# Designing a minibinder for a Chitinophaga DUF306 protein

The target is a DUF306 domain-containing protein from Chitinophaga, possibly a single domain of it: MFIRLTALAMVLLANTCNQKAVKQDIASIQSKRWALTTMNGAKQEKSPIWMEFDPATHRFNGNGGCNKVSGEYQLEGSEITFGKVISTRMACIDPQGNERESAFLRMLSDRTYTVKFEDQLLQFRDSGRVAMSFTGFKKVASAK

The starting binder has 64 residues: GEAYIDVPGFEATERNVRFIVDFARDYRREERIDGPTYLYLYGDEELKERLRERLRRDFHVILV

This is the structural model for those sequences.
Amino acid sequence: MFIRLTALAMVLLANTCNQKAVKQDIASIQSKRWALTTMNGAKQEKSPIWMEFDPATHRFNGNGGCNKVSGEYQLEGSEITFGKVISTRMACIDPQGNERESAFLRMLSDRTYTVKFEDQLLQFRDSGRVAMSFTGFKKVASAK
Amino acid sequence: GEAYIDVPGFEATERNVRFIVDFARDYRREERIDGPTYLYLYGDEELKERLRERLRRDFHVILV
């Protein structure tokens, strides 16, 4: 009885701490603009690609480099699931931009990732591999 | 002004229509497109027809 109560208390404490950390992570994700820094292991220096997550609508908004992008998301526990992605349809001036944007959109549409914070980066992981990583910035209010 | 919007793989549901309508209106506002706005839609035919009906009040809709 004593050992079982101690083990149960430790499990409950670990669950409570984990839930607080996950809630703080969810709040952090939804409070910042996230600039893409790696995609499939390739660095994205000075990336034009970014995402913001709106908890009021459960929609993300962002830019795939040349186009506005948006989609529905569900963030539960340590998992984020994306629905279909809508975008504007403009060609990038930079030819590599078109392929980069297309790849980014394909990595979102109908995909589920495990979310992790590591080395001050937000990571979306697939089967234990880092699929995308992002650097967080303060959301910028529109100037009047 | 002109706007071009791609909605691949979306089903013609009311939820999807509302989402896409919100997206189009947000884009027009964010880009500060003034005057008559032509909206070119790329996607499934059934969805595009429903979007045209909902968006006629805000845009001159062209189904591509």
């Amino acid at each position: 009885m004593f050992i079982r109560l101690t083990a149960l208390a430790m499990v409950l404490l670990a669950n409570t701490c984990n839930q607080k950390a996950v809630k703080q992570d969810i709040a952090s994700i939804q409070s910042k603009r996230w600039a893409l820094t790696t995609m499939n292991g390739a660095k994205q220096e000075k990336s034009p690609i970014w995402m913001e997550f709106d908890p009021a609508t459960h929609r993300f908004n962002g830019n795939g480099g040349c186009n506005k992008v948006s989609g529905e998301y569900q963030l539960e526990g340590s998992e984020i699931t994306f629905g279909k992605v809508i975008s504007t349809r403009m060609a990038c001036i930079d030819p590599q931009g078109n392929e980069r944007e297309s790849a980014f959109l394909r990595m979102l549409s109908d995909r589920t990732y495990t979310v992790k914070f590591e080395d001050q980066l937000l990571q979306f992981r697939d089967s234990g591999r880092v699929a995308m990583s992002f650097t967080g910035f303060k959301k910028v209010a529109s100037a009047k | 002004g002109e706007a071009y919007i791609d909605v691949p793989g979306f089903e013609a549901t009311e939820r999807n229509v509302r989402f896409i309508v919100d997206f189009a209106r947000d884009y027009r506002r964010e880009e500060r497109i003034d005057g008559p706005t032509y909206l070119y839609l790329y996607g499934d035919e059934e969805l595009k027809e429903r979007l045209r009906e909902r968006l006629r009040r805000d845009f001159h809709v062209i189904l591509v």

The site centers on the target's strand from V85 to T88, flanked by K84 and R89, with R59 and K68 to E72 on nearby strands. The binder's first strand pairs with the target backbone, while its first helix lies across the side chains. All structures and binding effects here are computed from modelled interfaces, not measured. Each candidate is compared with the reference, the best design so far.

## 1. Position 8

The binder's P8, in its first strand, only grazes target K84 and V85. After P to M at position 8, does predicted binding go down?

No, it goes up, and this candidate becomes the reference. M8 forms a backbone hydrogen bond with V85. Proline lacks a backbone NH, so a replacement that fits here can probably extend the strand pairing.

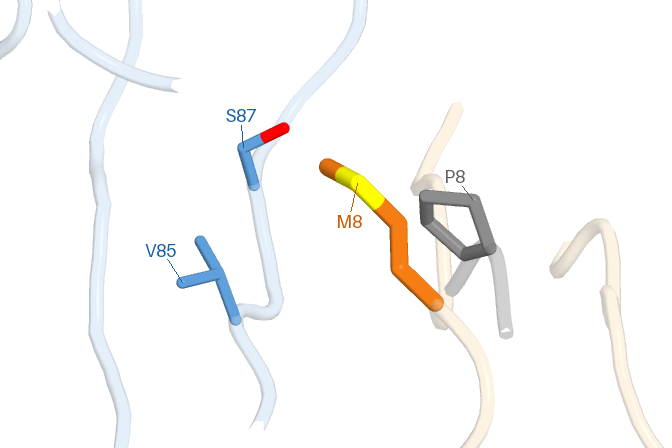
P to M at position 8 beside target V85 and S87, with the old side chain gray, the new one orange and target residues blue. In every panel, a dashed line is a polar contact in that particular model; the discussion ignores those that don't recur across predictions.

## 2. Positions 6, 15 and 30

The binder's D6, R15 and E30 form salt bridges with target R89, E72 and K68, respectively. Are D to Q at position 6, R to Y at 15 and E to K at 30 neutral together?

No, they are predicted to be very detrimental. Q6 and Y15 make hydrogen bonds to the target, but K30 has no steady contact. Losing all three salt bridges probably outweighs those bonds.

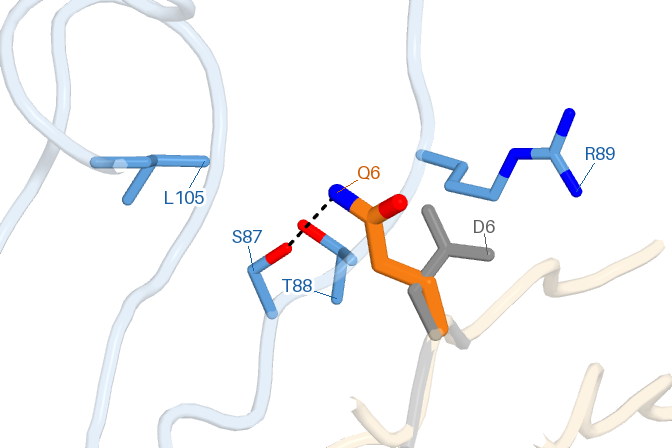
D to Q at position 6, with target S87, T88, R89 and L105.

## 3. Position 16

N16, in the binder's first helix, brushes target E72. What does N to D at position 16 do to the complex's predicted strength?

It weakens it. D16 gains a salt bridge with target K84 but sits near the equally negative E72, and repulsion may cost more than the bridge returns.

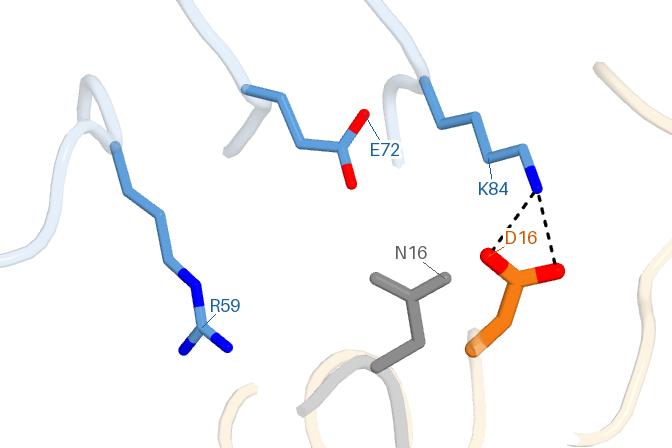
N to D at position 16, with target R59, E72 and K84.

## 4. Positions 5, 6 and 26

The binder's I5 rests on target I86, D6 pairs with S87 and R89, and D26 grazes K68. Does predicted binding fall after I to V at position 5, D to L at 6 and D to N at 26?

Yes, sharply, and no reliable bound pose emerges. Reduced packing or the lost salt bridge could be responsible, but this candidate cannot separate them.

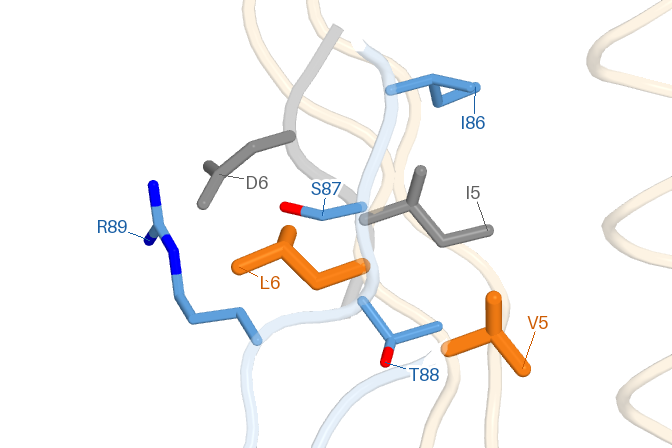
Mutations at positions 5 and 6, overlaid on the reference pose, with target I86, S87, T88 and R89.

## 5. Positions 4, 6 and 45

The binder's Y4 and D6 bond to the backbones of target R89 and S87, and both touch R89's side chain. E45, in the second helix, has no steady contact. Are Y to R at position 4, D to N at 6 and E to P at 45 neutral together?

No, they are predicted to be beneficial, and all three carry forward into the new reference. Both backbone bonds survive, N6 trades the R89 salt bridge for a hydrogen bond, and binder M8 now packs against target I86. P45 stays off the target. The strand may sit more snugly, though no single mutation can take credit.

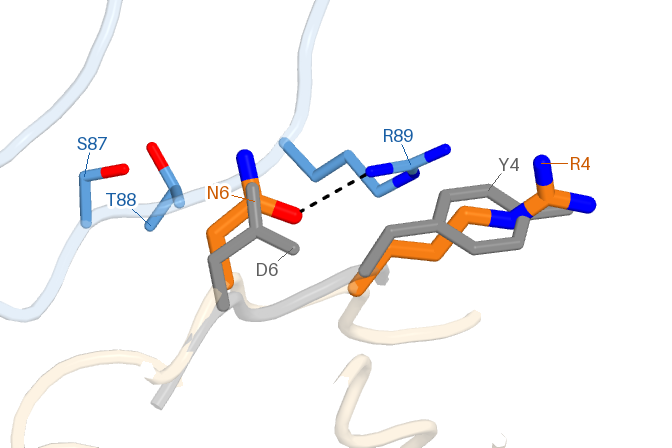
Y to R at position 4 and D to N at 6, with target S87, T88 and R89.

## 6. Position 7

V7, in the binder's first strand, leans on target I86. How does V to E at position 7 affect the complex's predicted strength?

It weakens it greatly, leaving no dependable pose. A charged carboxylate probably suits this hydrophobic spot poorly.

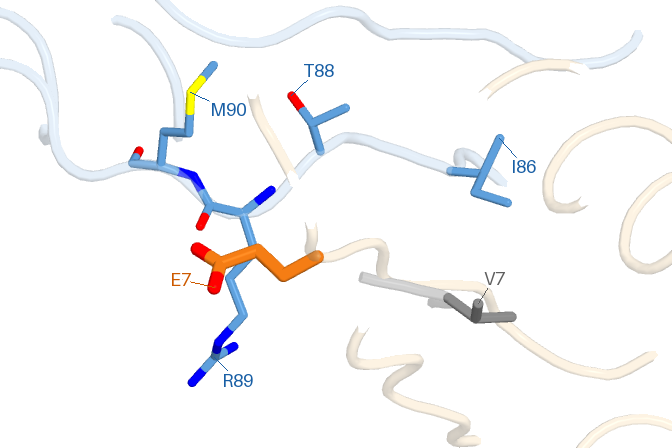
V to E at position 7, overlaid on the reference pose, with target I86, T88, R89 and M90.

## 7. Position 15

From the binder's first helix, R15 forms a salt bridge with target E72. Does predicted binding drop after R to I at position 15?

Yes, steeply. I15 makes no lasting contact, presumably because it has neither the reach nor the charge to engage E72.

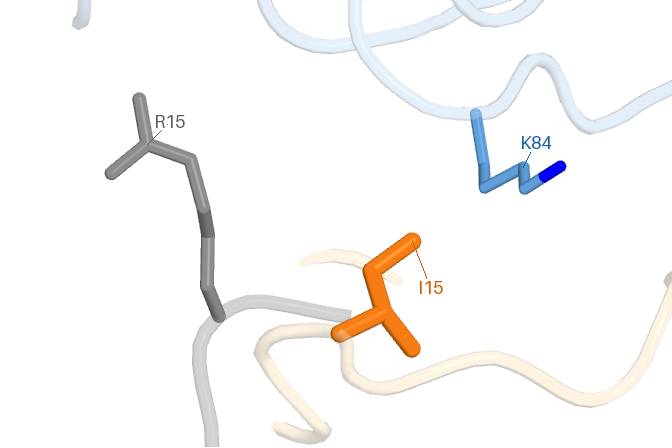
R to I at position 15 near target K84, with the reference binder overlaid on the new pose.

## 8. Position 8

The binder's M8 bonds to target V85's backbone and packs against V85 and I86. Is M to L at position 8 neutral?

No, the predicted harm is large, and the pose becomes uncertain. Leucine also has a backbone NH, so methionine's unbranched, flexible shape seems to matter too.

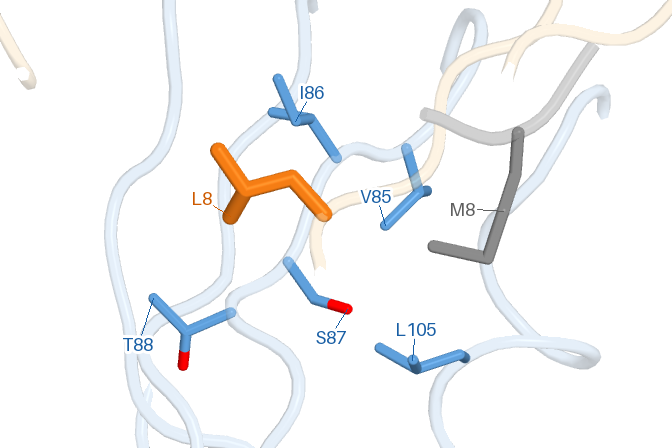
M to L at position 8, overlaid on the reference pose, with target V85, I86, S87, T88 and L105.

## 9. Position 20

I20 reaches target I86 from the binder's first helix. What does I to L at position 20 do to the complex's predicted strength?

It weakens it greatly. L20 still touches I86, but binder M8 loses its backbone bond and packing. The altered branching may disturb the neighboring strand.

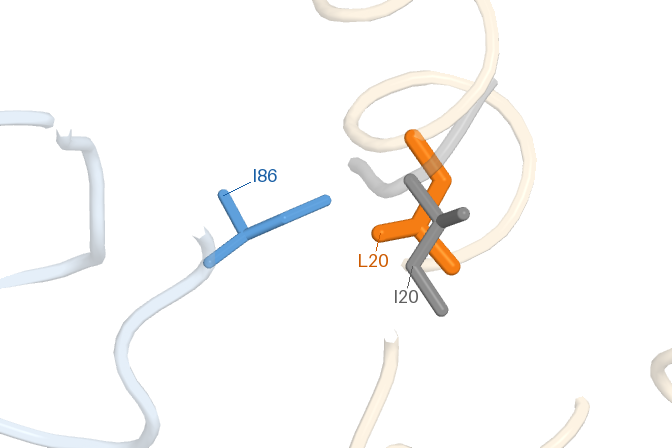
I to L at position 20, with target I86.

## 10. Positions 8, 21 and 58

The binder's M8 holds target V85 and I86, while its helical V21 and D58 make no steady contact. Does predicted binding decline after M to R at position 8, V to E at 21 and D to R at 58?

Yes, it declines. None of the new residues engages the target steadily, and binder V7 loses I86. Arginine may suit that hydrophobic patch poorly, though the other mutations could contribute.

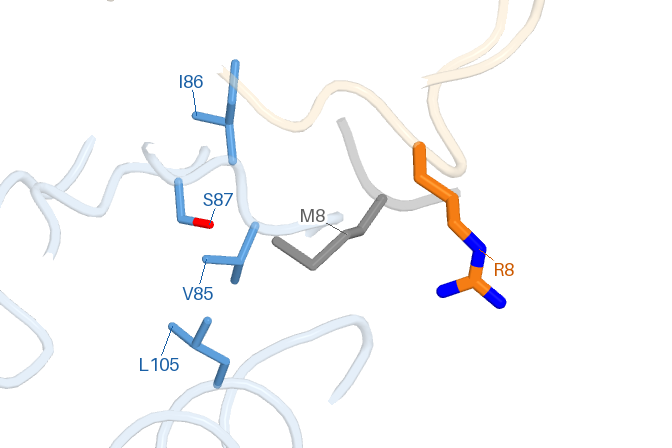
M to R at position 8, with target V85, I86, S87 and L105.

## 11. Position 5

I5, in the binder's first strand, packs against target I86. Is I to V at position 5 neutral by itself?

No, it is predicted to be very detrimental, with no convincing pose. Valine is just one carbon smaller, suggesting a close fit. This mutation could also account for candidate 4's result.

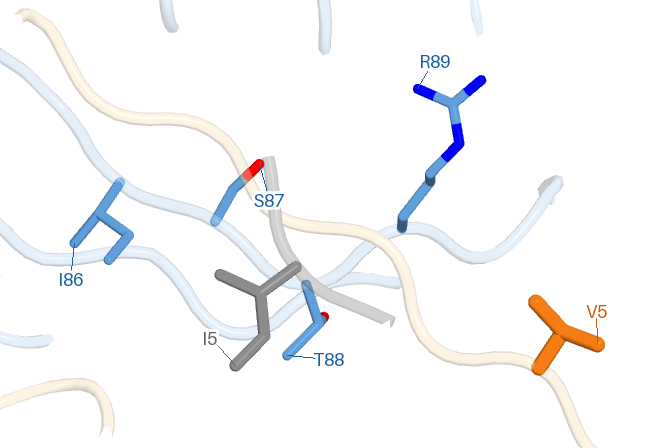
I to V at position 5, overlaid on the reference pose, with target I86, S87, T88 and R89.

## 12. Position 5

Starting from that same contact with target I86, what does I to F at position 5 do to the complex's predicted strength?

It weakens it greatly, and the pose is again unreliable. With smaller and larger hydrophobic residues both faring badly, isoleucine's particular shape appears important.

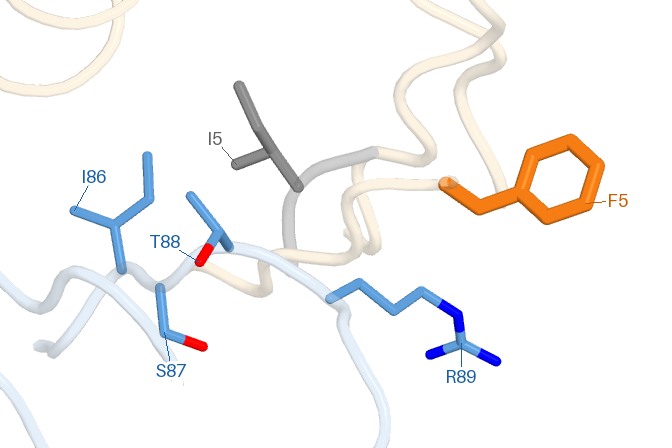
I to F at position 5, overlaid on the reference pose, with target I86, S87, T88 and R89.

## 13. Positions 20, 23 and 30

In the binder's first helix, I20 touches target I86, F23 spans K68 to S70 and I86 to T88, and E30 pairs with K68. Does predicted binding go down after I to Y at position 20, F to I at 23 and E to L at 30?

Yes, a long way, with no trustworthy pose. Crowding, lost aromatic coverage and a missing salt bridge are all plausible causes.

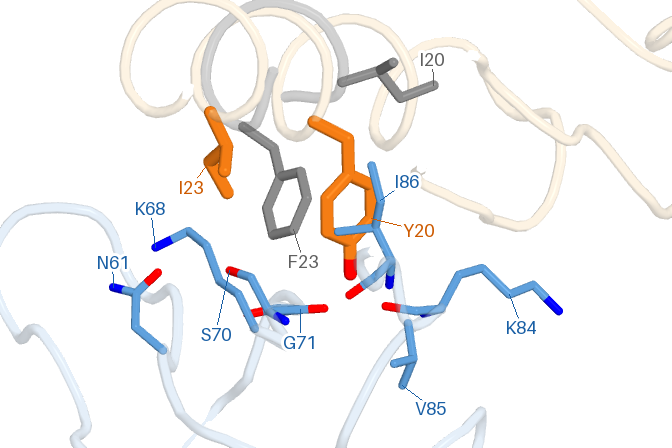
Mutations at positions 20 and 23, overlaid on the reference pose, with target N61, K68, S70, G71, K84, V85 and I86.

## 14. Positions 4, 19 and 40

The binder's R4 and Y40 touch target R89, while F19 covers R59, S70 to E72 and I86. Are R to F at position 4, F to N at 19 and Y to E at 40 neutral together?

No, the predicted loss is large. F4 keeps its contacts, E40 forms a salt bridge with R89, and N19 hydrogen-bonds to R59 and E72. However, most of the ring's packing disappears, as does binder M8's backbone bond, and the new polar contacts apparently cannot compensate.

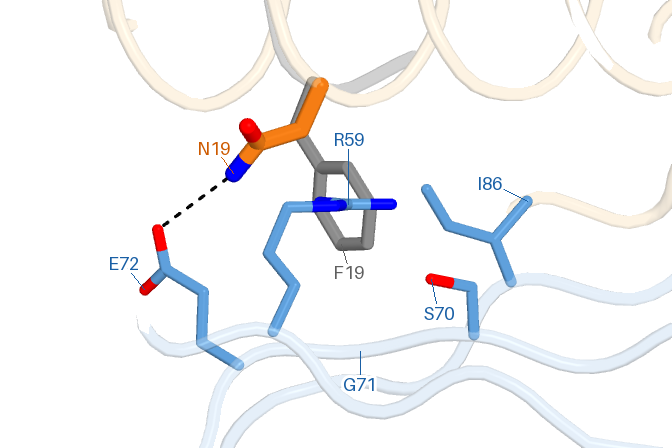
F to N at position 19, with target R59, S70, G71, E72 and I86.

## 15. Positions 5, 8 and 10

The binder's I5, M8 and loop residue F10 all touch target I86. What do I to D at position 5, M to I at 8 and F to Y at 10 do to the complex's predicted strength?

They weaken it greatly, and no clear pose results. Positions 5 and 8 have already proved shape-sensitive, so tyrosine need not be the cause.

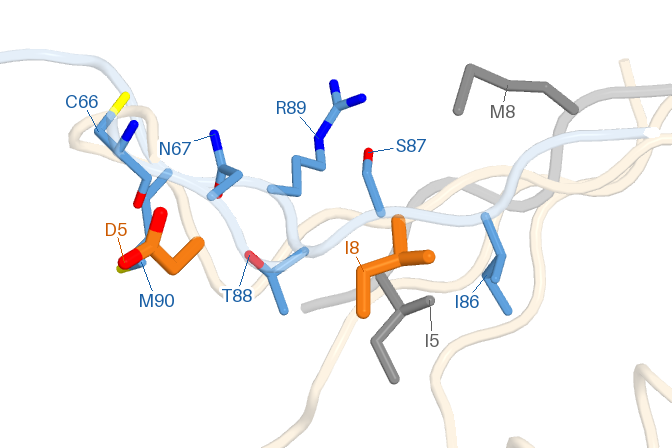
Mutations at positions 5 and 8, overlaid on the reference pose, with target C66, N67, I86, S87, T88, R89 and M90.

## 16. Positions 4, 10 and 23

The binder's R4 pairs with target R89, F10 covers K84 to I86, and F23 bridges two target strands. Does predicted binding fall after R to T at position 4, F to I at 10 and F to S at 23?

Yes, heavily, and the placement becomes doubtful. Removing two rings probably strips away much of the packing.

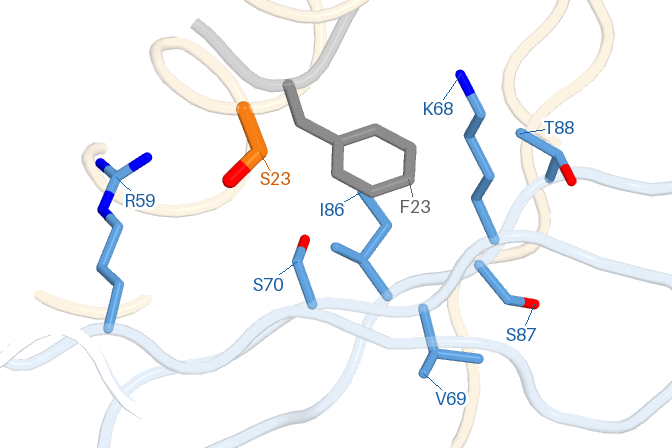
F to S at position 23, with target R59, K68, V69, S70, I86, S87 and T88.

## 17. Position 6

The binder's N6 hydrogen-bonds to target S87's backbone and to R89. Is N to R at position 6 neutral?

No, it is predicted to be very harmful, yielding no reliable pose. A long, positive side chain probably crowds and repels R89.

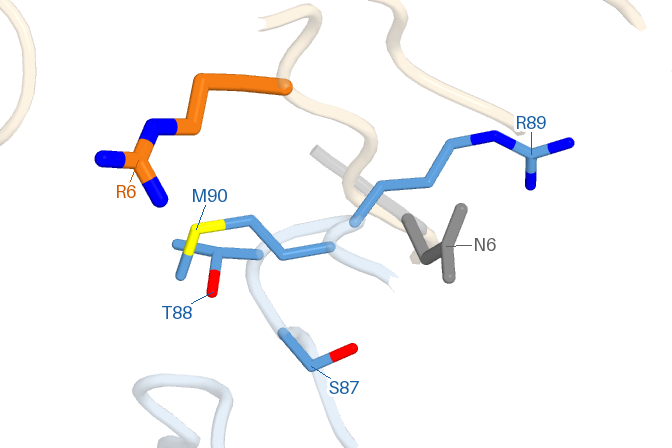
N to R at position 6, overlaid on the reference pose, with target S87, T88, R89 and M90.

## 18. Position 40

Y40, in the binder's second strand, lies against target R89. What does Y to E at position 40 alone do to the complex's predicted strength?

It weakens it. E40 forms a salt bridge with R89, but binder R4 loses its packing there, N6 its hydrogen bond to R89, and M8 its backbone bond. Tyrosine may hold R89 where the first strand can best use it.

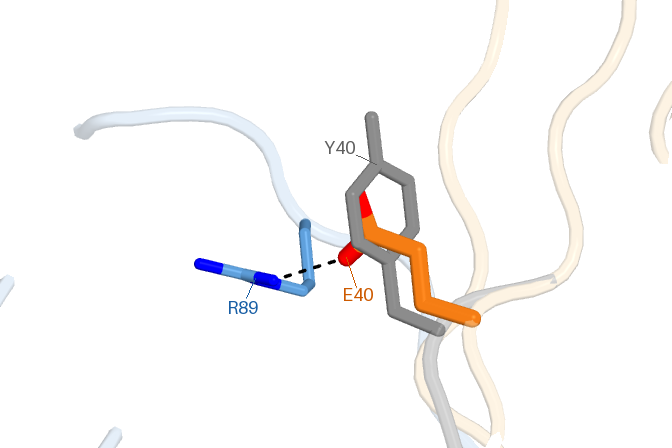
Y to E at position 40, with target R89.

## 19. Positions 6, 10 and 40

The binder's N6 and Y40 contact target R89, and F10 covers K84 to I86. Does predicted binding drop after N to Q at position 6, F to W at 10 and Y to V at 40?

Yes, sharply, with no dependable pose. Larger residues at 6 and 10 may crowd the interface, while valine offers R89 less surface, but their effects cannot be separated.

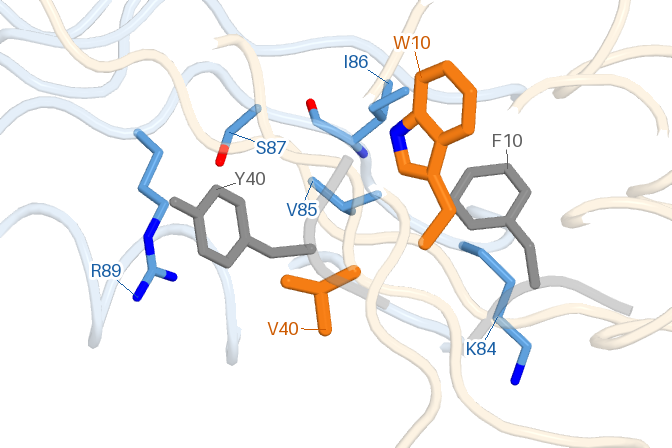
Mutations at positions 10 and 40, overlaid on the reference pose, with target K84, V85, I86, S87 and R89.

## What the predictions favor

The best design is candidate 5, carrying R4, N6, M8 and P45. It has a confidently modelled interface and is predicted to bind far better than the start: GEARINVMGFEATERNVRFIVDFARDYRREERIDGPTYLYLYGDPELKERLRERLRRDFHVILV

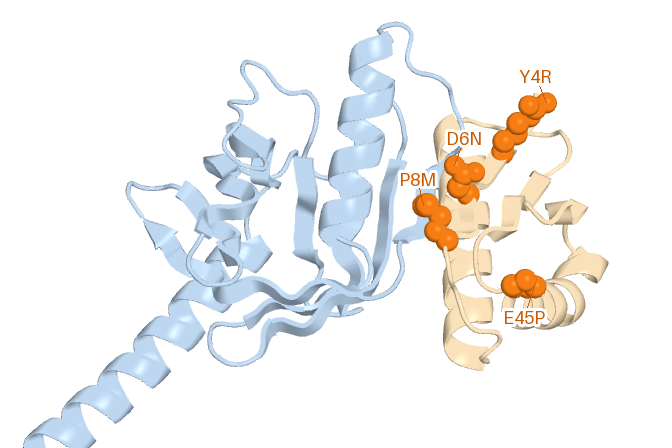
The final complex, with the target pale blue, the binder pale orange and side chains that differ from the start as orange spheres.

The predictions favor a binder strand whose positions 4, 6 and 8 pair with the backbones of target R89, S87 and V85. Target I86 wants closely fitted hydrophobic neighbors: binder I5, V7, M8, F10 and I20. The rings of binder F19 and F23 spread across the adjoining strands, although they were only changed alongside other residues.

Around that core, the favored design pairs binder R15 with target E72, D22 with R59, and E30 with K68. Target R89 is best served by a short polar residue at binder position 6 and tyrosine at 40.

The predictions argue against charges beside target I86, arginine at binder position 6, and even conservative swaps at 5, 8 and 20. They also discourage adding a salt bridge that brings like charges together or displaces existing packing and backbone bonds.